# A nanobody against a loop and helix of an immunity 8 family protein

A tryptophan flanked by acidic residues marks a loop of the target, an immunity 8 family protein from Actinomycetota. Beside it runs a helix with hydrophobic side chains and two arginines. All structures and binding outcomes described here are computed, not measured.

Target: MKAVIRSLMSVDVDDLPSWAPEDDRWSLGLRILAGPDDGPGEESFDLTVCSLSWMTDQVRKDGVFAGRHHLIVEWYDWPLIEAHVRRRVATCEGADWAEVAAKIGRFAYWEFEDYVE

Starting nanobody: QVQLVESGGGSVQPGESLRLSCQASGRFFRLNIGAWYRQAPGKQRELVARINSNGQTKYGDSAWGRFTISRDNTRNTVYLQMTSLNVEDTAVYYCNGILIRMGDDADYDEYWGRGTQVTVSS

This is the structural model for those sequences.
């Protein structure tokens, strides 16, 4: 079983391809809606895309920053960001959806990451 | 398949200028990101400059204020204009490029040229 991306979106911007940050200290919440390649449905996986200058500021605040679920980039270059995200998701294979989603969860916050039945 | 071919290297005296060119060839005529790296003997390869498809640029510390990266998408070429050259600029200069494939199977590939020698000596 593999994942397929149903959509890439952000609550911060309406149009990811045309968006431009105001300066080089920016971050953007990216929501990956993905589901199984052999069935319906989707779940959310959230990733913070940010500039190196923004990340430098986070590290300097406390001397350390745990960078889980962050993608650090040189520029806001949507074609490259999209290609990278799709490449990372495409390598997530498993026996069932829970295994696939857990692998996506290694780099993007899975909405059910801490779910206990 | 993409090939990157550098040209414009050579020997010059300190204070002189050179312009390096990197021609991308093959079925794809435009790189999404172009870059120049260099490697002097006994040193690690270092970034000189990088340019994206929108013309935004980044420069390595050694290139700041003296070198300019540019591109001509019609000719599928990336340039490095080097001015005020000094002996510490002696290195092999490598073209680097990223080609992004669009669509549901979006991916990207990285390419390197073979390099062109720049020698600065009196």

Numbering is sequential along each chain rather than by an antibody scheme. Every residue named from 74 to 90 belongs to the target, and all others to the nanobody.

At the outset, the nanobody's Ile33, Arg50, Asn52 and Lys58 lie against the target's Trp75, with Arg50 also forming a salt bridge to Glu74. On the helix, Ile100 meets Pro79 and Leu80, and Asp107 pairs with Arg87. Tyr108 rests on Leu80, Ala83, His84 and Arg87, hydrogen bonding to His84 and, through backbone, to Arg87. Each step is compared with the working design, the best so far.

## The Trp75 loop and the helix face

Step 1 changes asparagine 52 to glycine and glycine 103 to leucine, and the variant is predicted to bind far worse. No reliable pose emerges. Glycine removes a side chain that lay against Trp75, while leucine adds bulk where Gly103 only grazed Arg86. Either could be responsible.

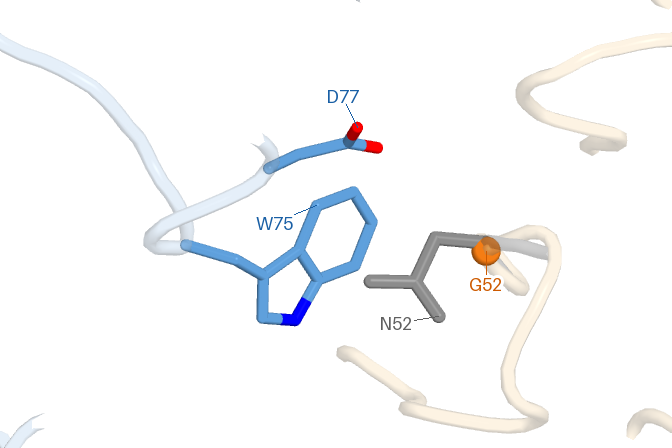
Asparagine 52 to glycine, overlaid on the earlier pose near Trp75 and Asp77, with the old side chain gray, the new orange and target residues blue. Each close-up shows one of several predicted models, with close polar atoms joined by dashes; the discussion ignores those that don't recur across predictions.

Step 2, lysine 58 to tyrosine with tyrosine 108 to glycine, is also predicted to bind far worse. The complex cannot be modelled with confidence. The pair removes both a positive side chain beside Glu74 and Trp75 and the ring covering the helix.

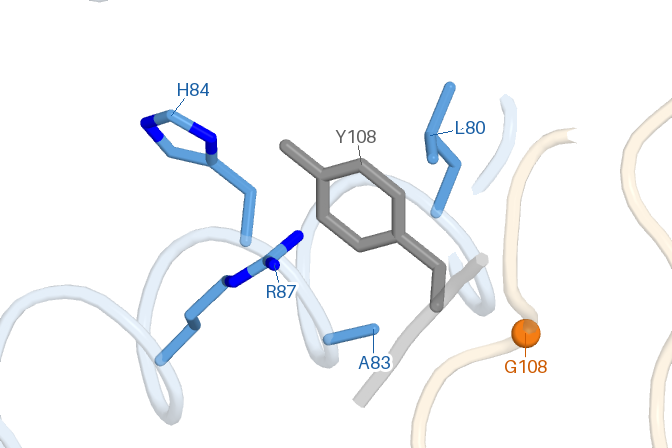
Tyrosine 108 to glycine, overlaid on the earlier pose with Leu80, Ala83, His84 and Arg87.

Step 3 combines isoleucine 33 to tyrosine, lysine 58 to arginine and tyrosine 108 to serine. Predicted binding is far worse, again without a dependable pose. Arginine keeps the charge, but tyrosine may crowd Trp75, and serine is too short to span the helix face.

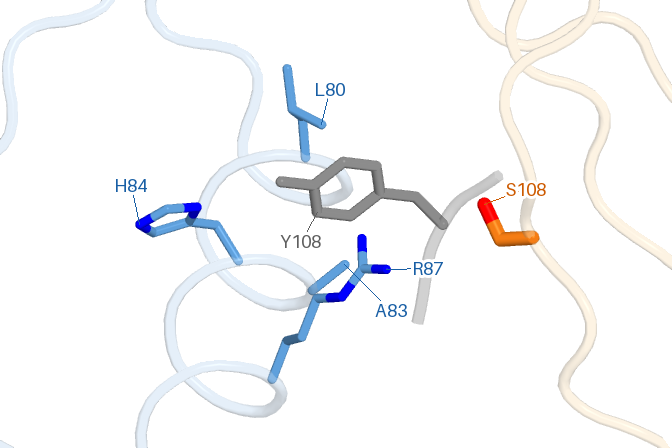
Tyrosine 108 to serine, overlaid on the earlier pose with Leu80, Ala83, His84 and Arg87.

## Around Arg87, Glu74 and Asp77

With phenylalanine 28 to isoleucine and aspartate 109 to glutamate, step 4 is predicted to bind better. Position 28 makes no lasting target contact in either form. Asp109 made none either, but Glu109 forms a salt bridge with Arg87, while Asp107 loses its own. Glutamate's extra methylene plausibly supplies the reach, although neither replacement is tested alone.

Elsewhere, Ser53 gains a hydrogen bond to Asp77 and Lys58 a salt bridge to Glu74, while Asp105 comes close to the similarly charged Glu82. Both replacements enter the working design.

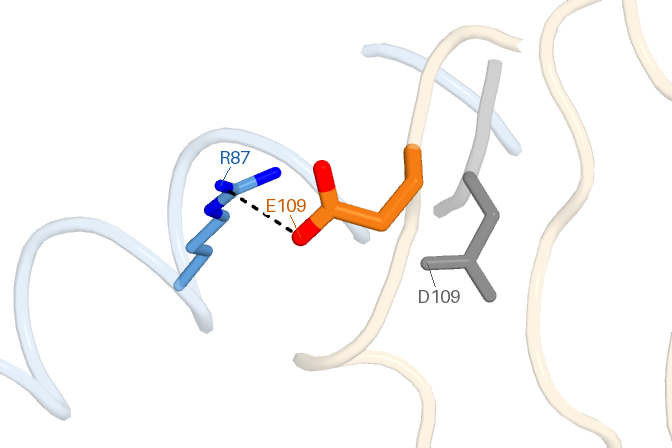
Aspartate 109 to glutamate, shown with Arg87.

Step 5 makes lysine 58 to tyrosine alone and is predicted to bind far worse. No pose is well supported. Lysine lays its carbon chain against Trp75 and offers its amine to Glu74, and a neutral ring apparently cannot serve both purposes. This replacement might also suffice to explain step 2.

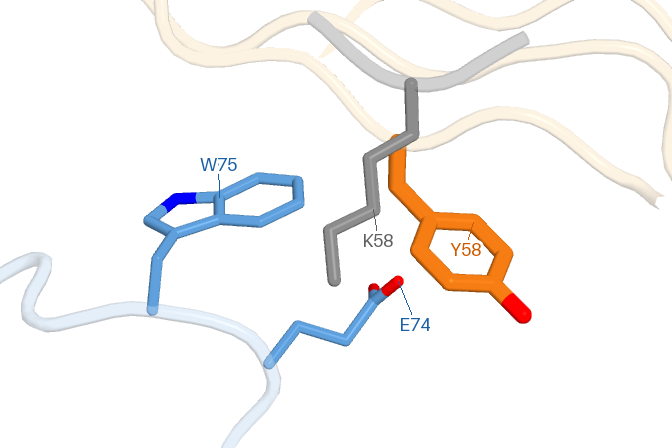
Lysine 58 to tyrosine, shown with Glu74 and Trp75.

Asparagine 32 to histidine and aspartate 105 to proline, in step 6, give far worse predicted binding. The placement becomes uncertain. Asn32 hydrogen bonds to Asp77 in the working design, a geometry the larger histidine may not match. Proline removes the charge near Glu82 but also constrains the backbone, so this step alone cannot assign the cause.

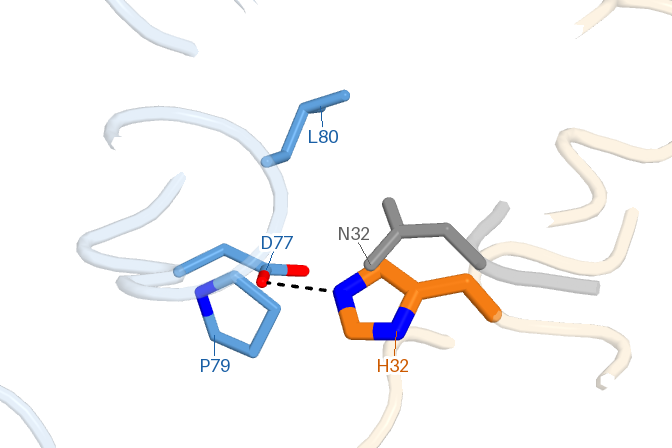
Asparagine 32 to histidine, shown with Asp77, Pro79 and Leu80.

## The helix face and the adjoining loop

Step 7 changes serine 53 to tryptophan, alanine 106 to valine and tyrosine 108 to histidine, and is predicted to bind far worse. It yields no trustworthy pose. A bulky indole displaces the hydroxyl that bonded to Asp77, a branched side chain arrives where alanine touched Arg86, and the ring over the helix shrinks.

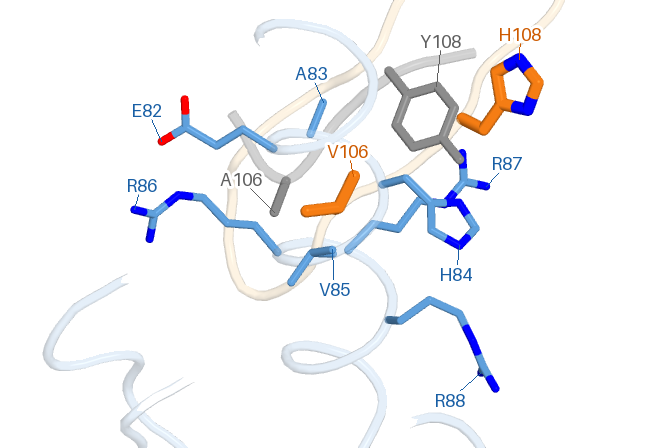
Tyrosine 108 to histidine and alanine 106 to valine, overlaid on the earlier pose beside the helix from Glu82 to Arg88.

In step 8, aspartate 105 to phenylalanine with tyrosine 108 to leucine is predicted to bind worse. Phe105 removes the repulsion with Glu82 but only brushes Ala90. Leu108 touches just Arg87, giving up tyrosine's hydrogen bonds and its coverage of Leu80, Ala83 and His84.

Ile33 and Ile100 pick up Leu80, and Asn52 takes over from Asn32 and Ser53 at Asp77, but Lys58 loses its salt bridge. The reduced coverage by position 108 is a likely contributor.

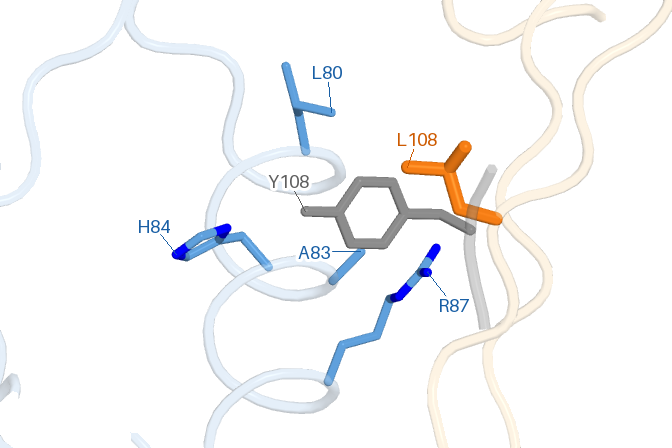
Tyrosine 108 to leucine, shown with Leu80, Ala83, His84 and Arg87.

Step 9 brings isoleucine 33 to leucine, serine 53 to isoleucine and tyrosine 108 to phenylalanine. The prediction is for far worse binding, with no settled pose. The side chain on Trp75 changes shape, and the hydroxyls available to Asp77 and His84 disappear together, so the importance of each stays unresolved.

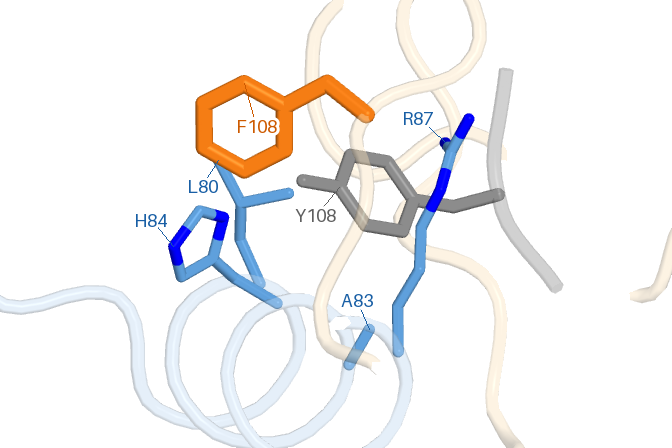
Tyrosine 108 to phenylalanine, overlaid on the earlier pose with Leu80, Ala83, His84 and Arg87.

Step 10, asparagine 52 to leucine with isoleucine 100 to leucine, is predicted to bind far worse. No convincing complex forms. Asn52 lay against Trp75 and Ile100 against Pro79. Leucine is broadly similar in size to both, which suggests that polarity or branching matters at one site or both.

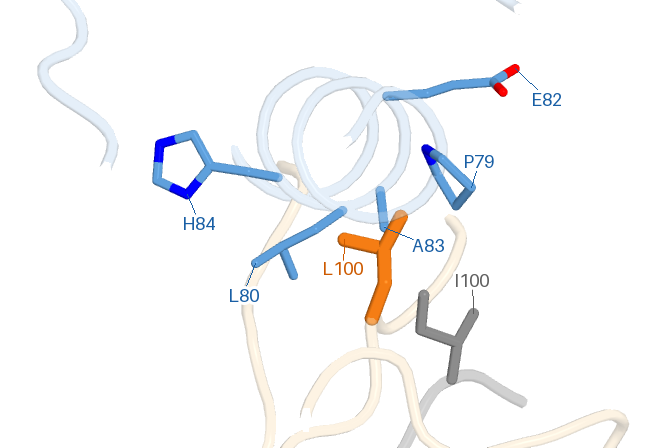
Isoleucine 100 to leucine, overlaid on the earlier pose near Pro79, Leu80 and Ala83.

## Charged residues across the interface

Arginine 50 to glutamine, serine 53 to threonine and aspartate 105 to serine make up step 11, which is predicted to bind far worse. Its pose is unreliable. Glutamine cannot keep the salt bridge to Glu74, and threonine adds a methyl group beside Asp77. Any benefit from removing the charge near Glu82 is hidden.

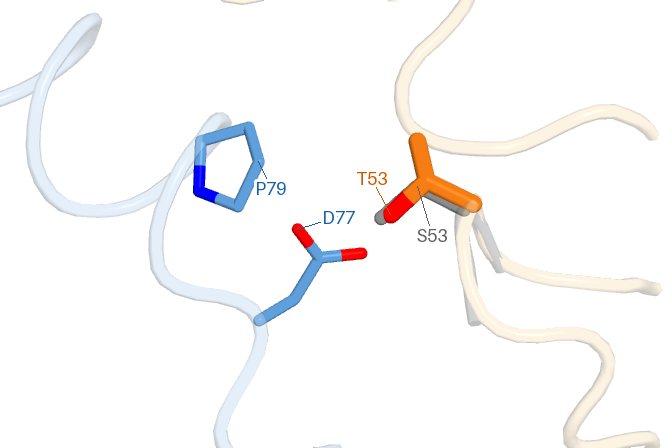
Serine 53 to threonine, overlaid on the earlier pose with Asp77 and Pro79.

Step 12 changes glutamate 110 to threonine and is predicted to bind about as well as the working design. Neither side chain holds a target contact. Ile98 reaches Leu80, Asp107 regains Arg87 and Asp105 moves away from Glu82, without net benefit. The replacement is not kept here.

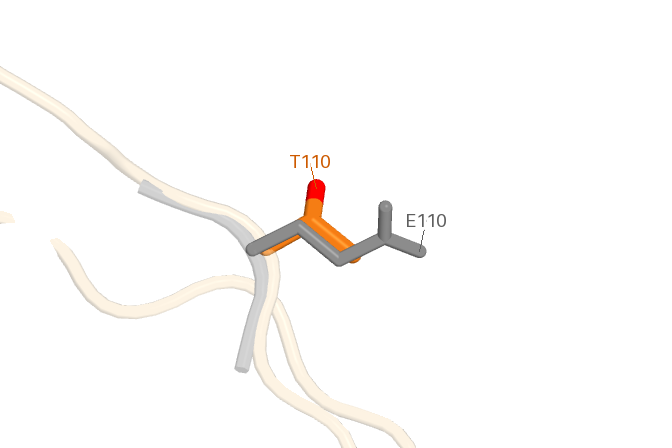
Glutamate 110 to threonine, with no target residue close enough to draw.

For step 13, arginine 50 to tryptophan with serine 53 to threonine, predicted binding is far worse. The pose is again undetermined. An indole might pack against Trp75, but it offers Glu74 no charge. Since step 11 also contains Thr53, the loss cannot be pinned on Arg50.

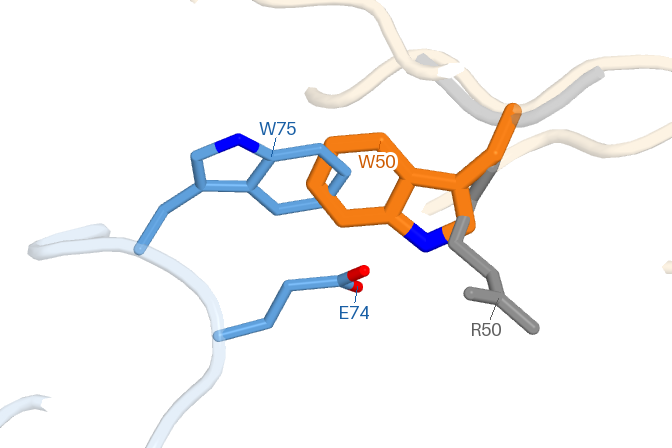
Arginine 50 to tryptophan, overlaid on the earlier pose with Glu74 and Trp75.

## CDR3 beside Glu82 and Arg86

Step 14, aspartate 105 to proline alone, is predicted to bind better. The carboxylate near Glu82 gives way to a ring resting on Arg86, and neighboring Ala106 gains packing and a backbone hydrogen bond with Arg87. Proline probably relieves repulsion while also shaping the loop, and it joins the working design. Because step 6 differs only by His32, that earlier loss points to the histidine.

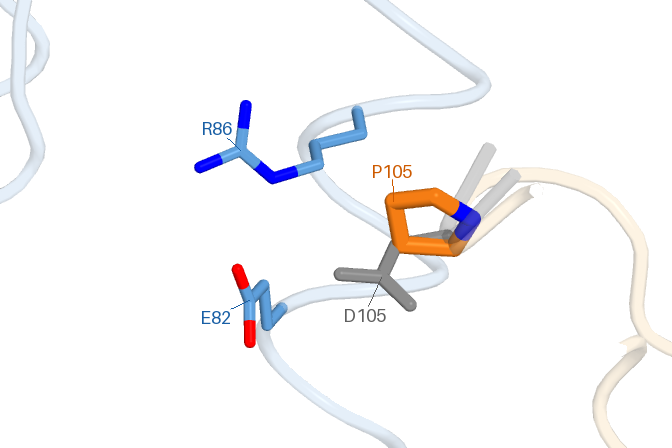
Aspartate 105 to proline, shown with Glu82 and Arg86.

With arginine 101 to proline, aspartate 104 to asparagine and glutamate 110 to threonine, step 15 is predicted to bind better. None of these positions steadily touches the target before or after, and Pro105 merely shifts from Arg86 to Ala83. The contacts do not explain the gain, though a stiffer, less charged CDR3 is one possibility. All three replacements are carried forward.

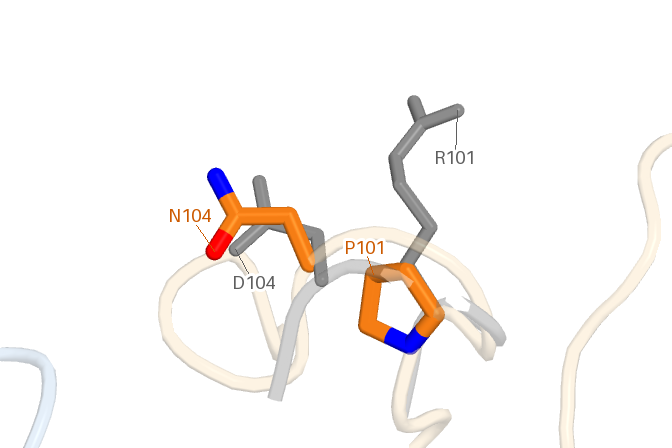
Arginine 101 to proline and aspartate 104 to asparagine, with no target residue close enough to draw.

Step 16 pairs asparagine 32 to serine with proline 105 to glycine and is predicted to bind worse. Ser32 keeps the hydrogen bond to Asp77, but Gly105 scarcely reaches Ala83. Arg30 gains contact with Pro79 and Arg50 with Trp75, while Lys58 loses a hydrogen bond to the Glu74 backbone. Losing proline's packing and rigidity is a plausible, unisolated cause.

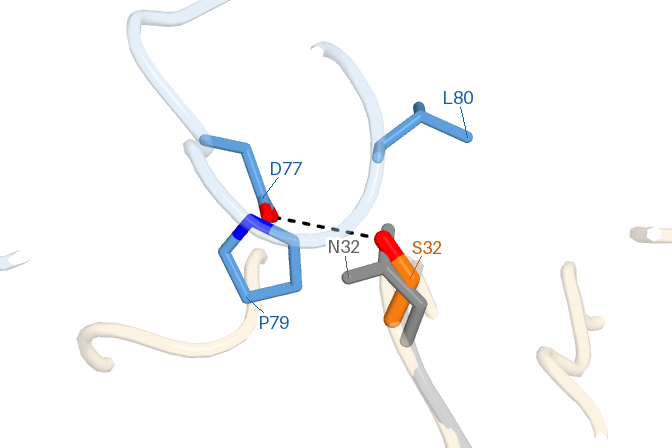
Asparagine 32 to serine, shown with Asp77, Pro79 and Leu80.

Alanine 106 to tyrosine, in step 17, is predicted to bind far worse. Tyr106 retains the packing on Arg86 and Arg87 and the backbone hydrogen bond, yet Ile100 and Pro105 both lose Ala83. The large ring seems to pry the neighboring loop off the helix.

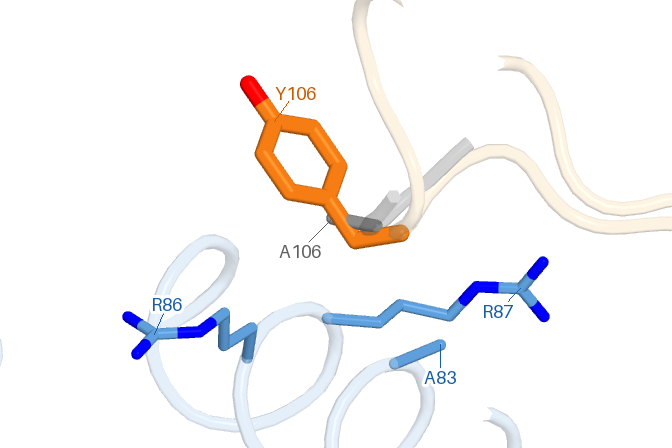
Alanine 106 to tyrosine, shown with Ala83, Arg86 and Arg87.

## Between Trp75 and Leu80

Step 18 changes isoleucine 33 to lysine and arginine 50 to histidine, with far worse predicted binding. Lys33 keeps Trp75 and forms a salt bridge with Glu74, but loses the Leu80 contact that isoleucine has in the working design. His50 touches Trp75 and offers Glu74 a hydrogen bond in place of a salt bridge. Moving the charge apparently does not preserve the fit.

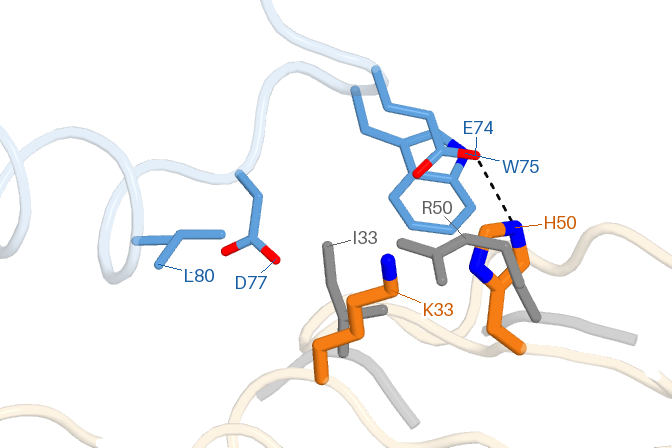
Isoleucine 33 to lysine and arginine 50 to histidine, shown with Glu74, Trp75, Asp77 and Leu80.

Step 19, isoleucine 33 to methionine with serine 53 to valine, is predicted to bind far worse. Met33 also holds Trp75 without Leu80. Val53 barely meets Asp77, losing both the side-chain and backbone hydrogen bonds. Lys58 releases the Glu74 backbone and Ile100 leaves Ala83, suggesting a wider loosening.

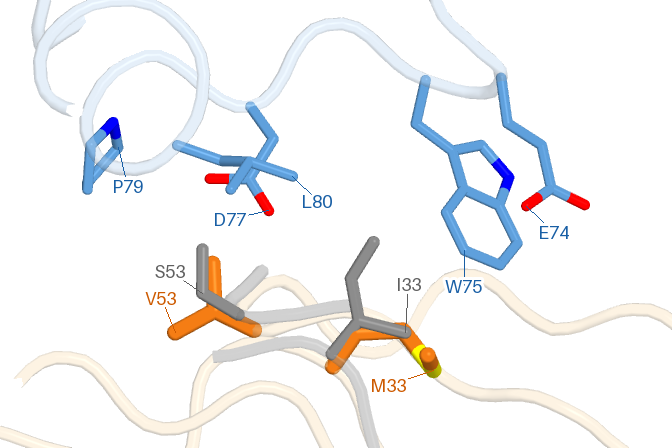
Isoleucine 33 to methionine and serine 53 to valine, shown with Trp75, Asp77 and Leu80.

## What the site favors

The best design comes from step 15 and carries Ile28, Pro101, Asn104, Pro105, Glu109 and Thr110. It is predicted to bind far better than the starting nanobody, with moderate confidence in the modelled interface.

Final nanobody: QVQLVESGGGSVQPGESLRLSCQASGRIFRLNIGAWYRQAPGKQRELVARINSNGQTKYGDSAWGRFTISRDNTRNTVYLQMTSLNVEDTAVYYCNGILIPMGNPADYETYWGRGTQVTVSS

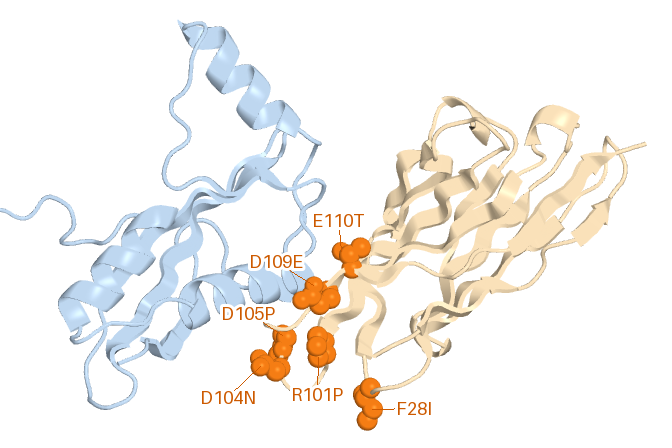
The final complex, with the target pale blue, the nanobody pale orange and side chains that differ from the start as orange spheres.

At the target's loop, the predictions favor positive side chains for Glu74, supplied by Arg50 and Lys58, and small hydrogen bond donors for Asp77, supplied by Asn32 and Ser53. Asn52 and Gln56 lie against Trp75, and the branched, hydrophobic Ile33 spans Trp75 and Leu80.

Along the helix, they favor Ile98 and Ile100 over Leu80, Pro79 and Ala83, a rigid, neutral Pro105, and a small Ala106 against the arginines. Tyr108 provides a broad ring and a hydrogen bond to His84, and Glu109 provides an acid long enough to reach Arg87.

The clearest predicted liabilities are tyrosine at 58 or 106, histidine at 32, and aspartate rather than proline at 105, near Glu82. Variants altering positions 33, 50, 52, 53, 100 or 108 are all predicted to bind worse, but each carries other replacements, so the case for keeping those residues is less direct.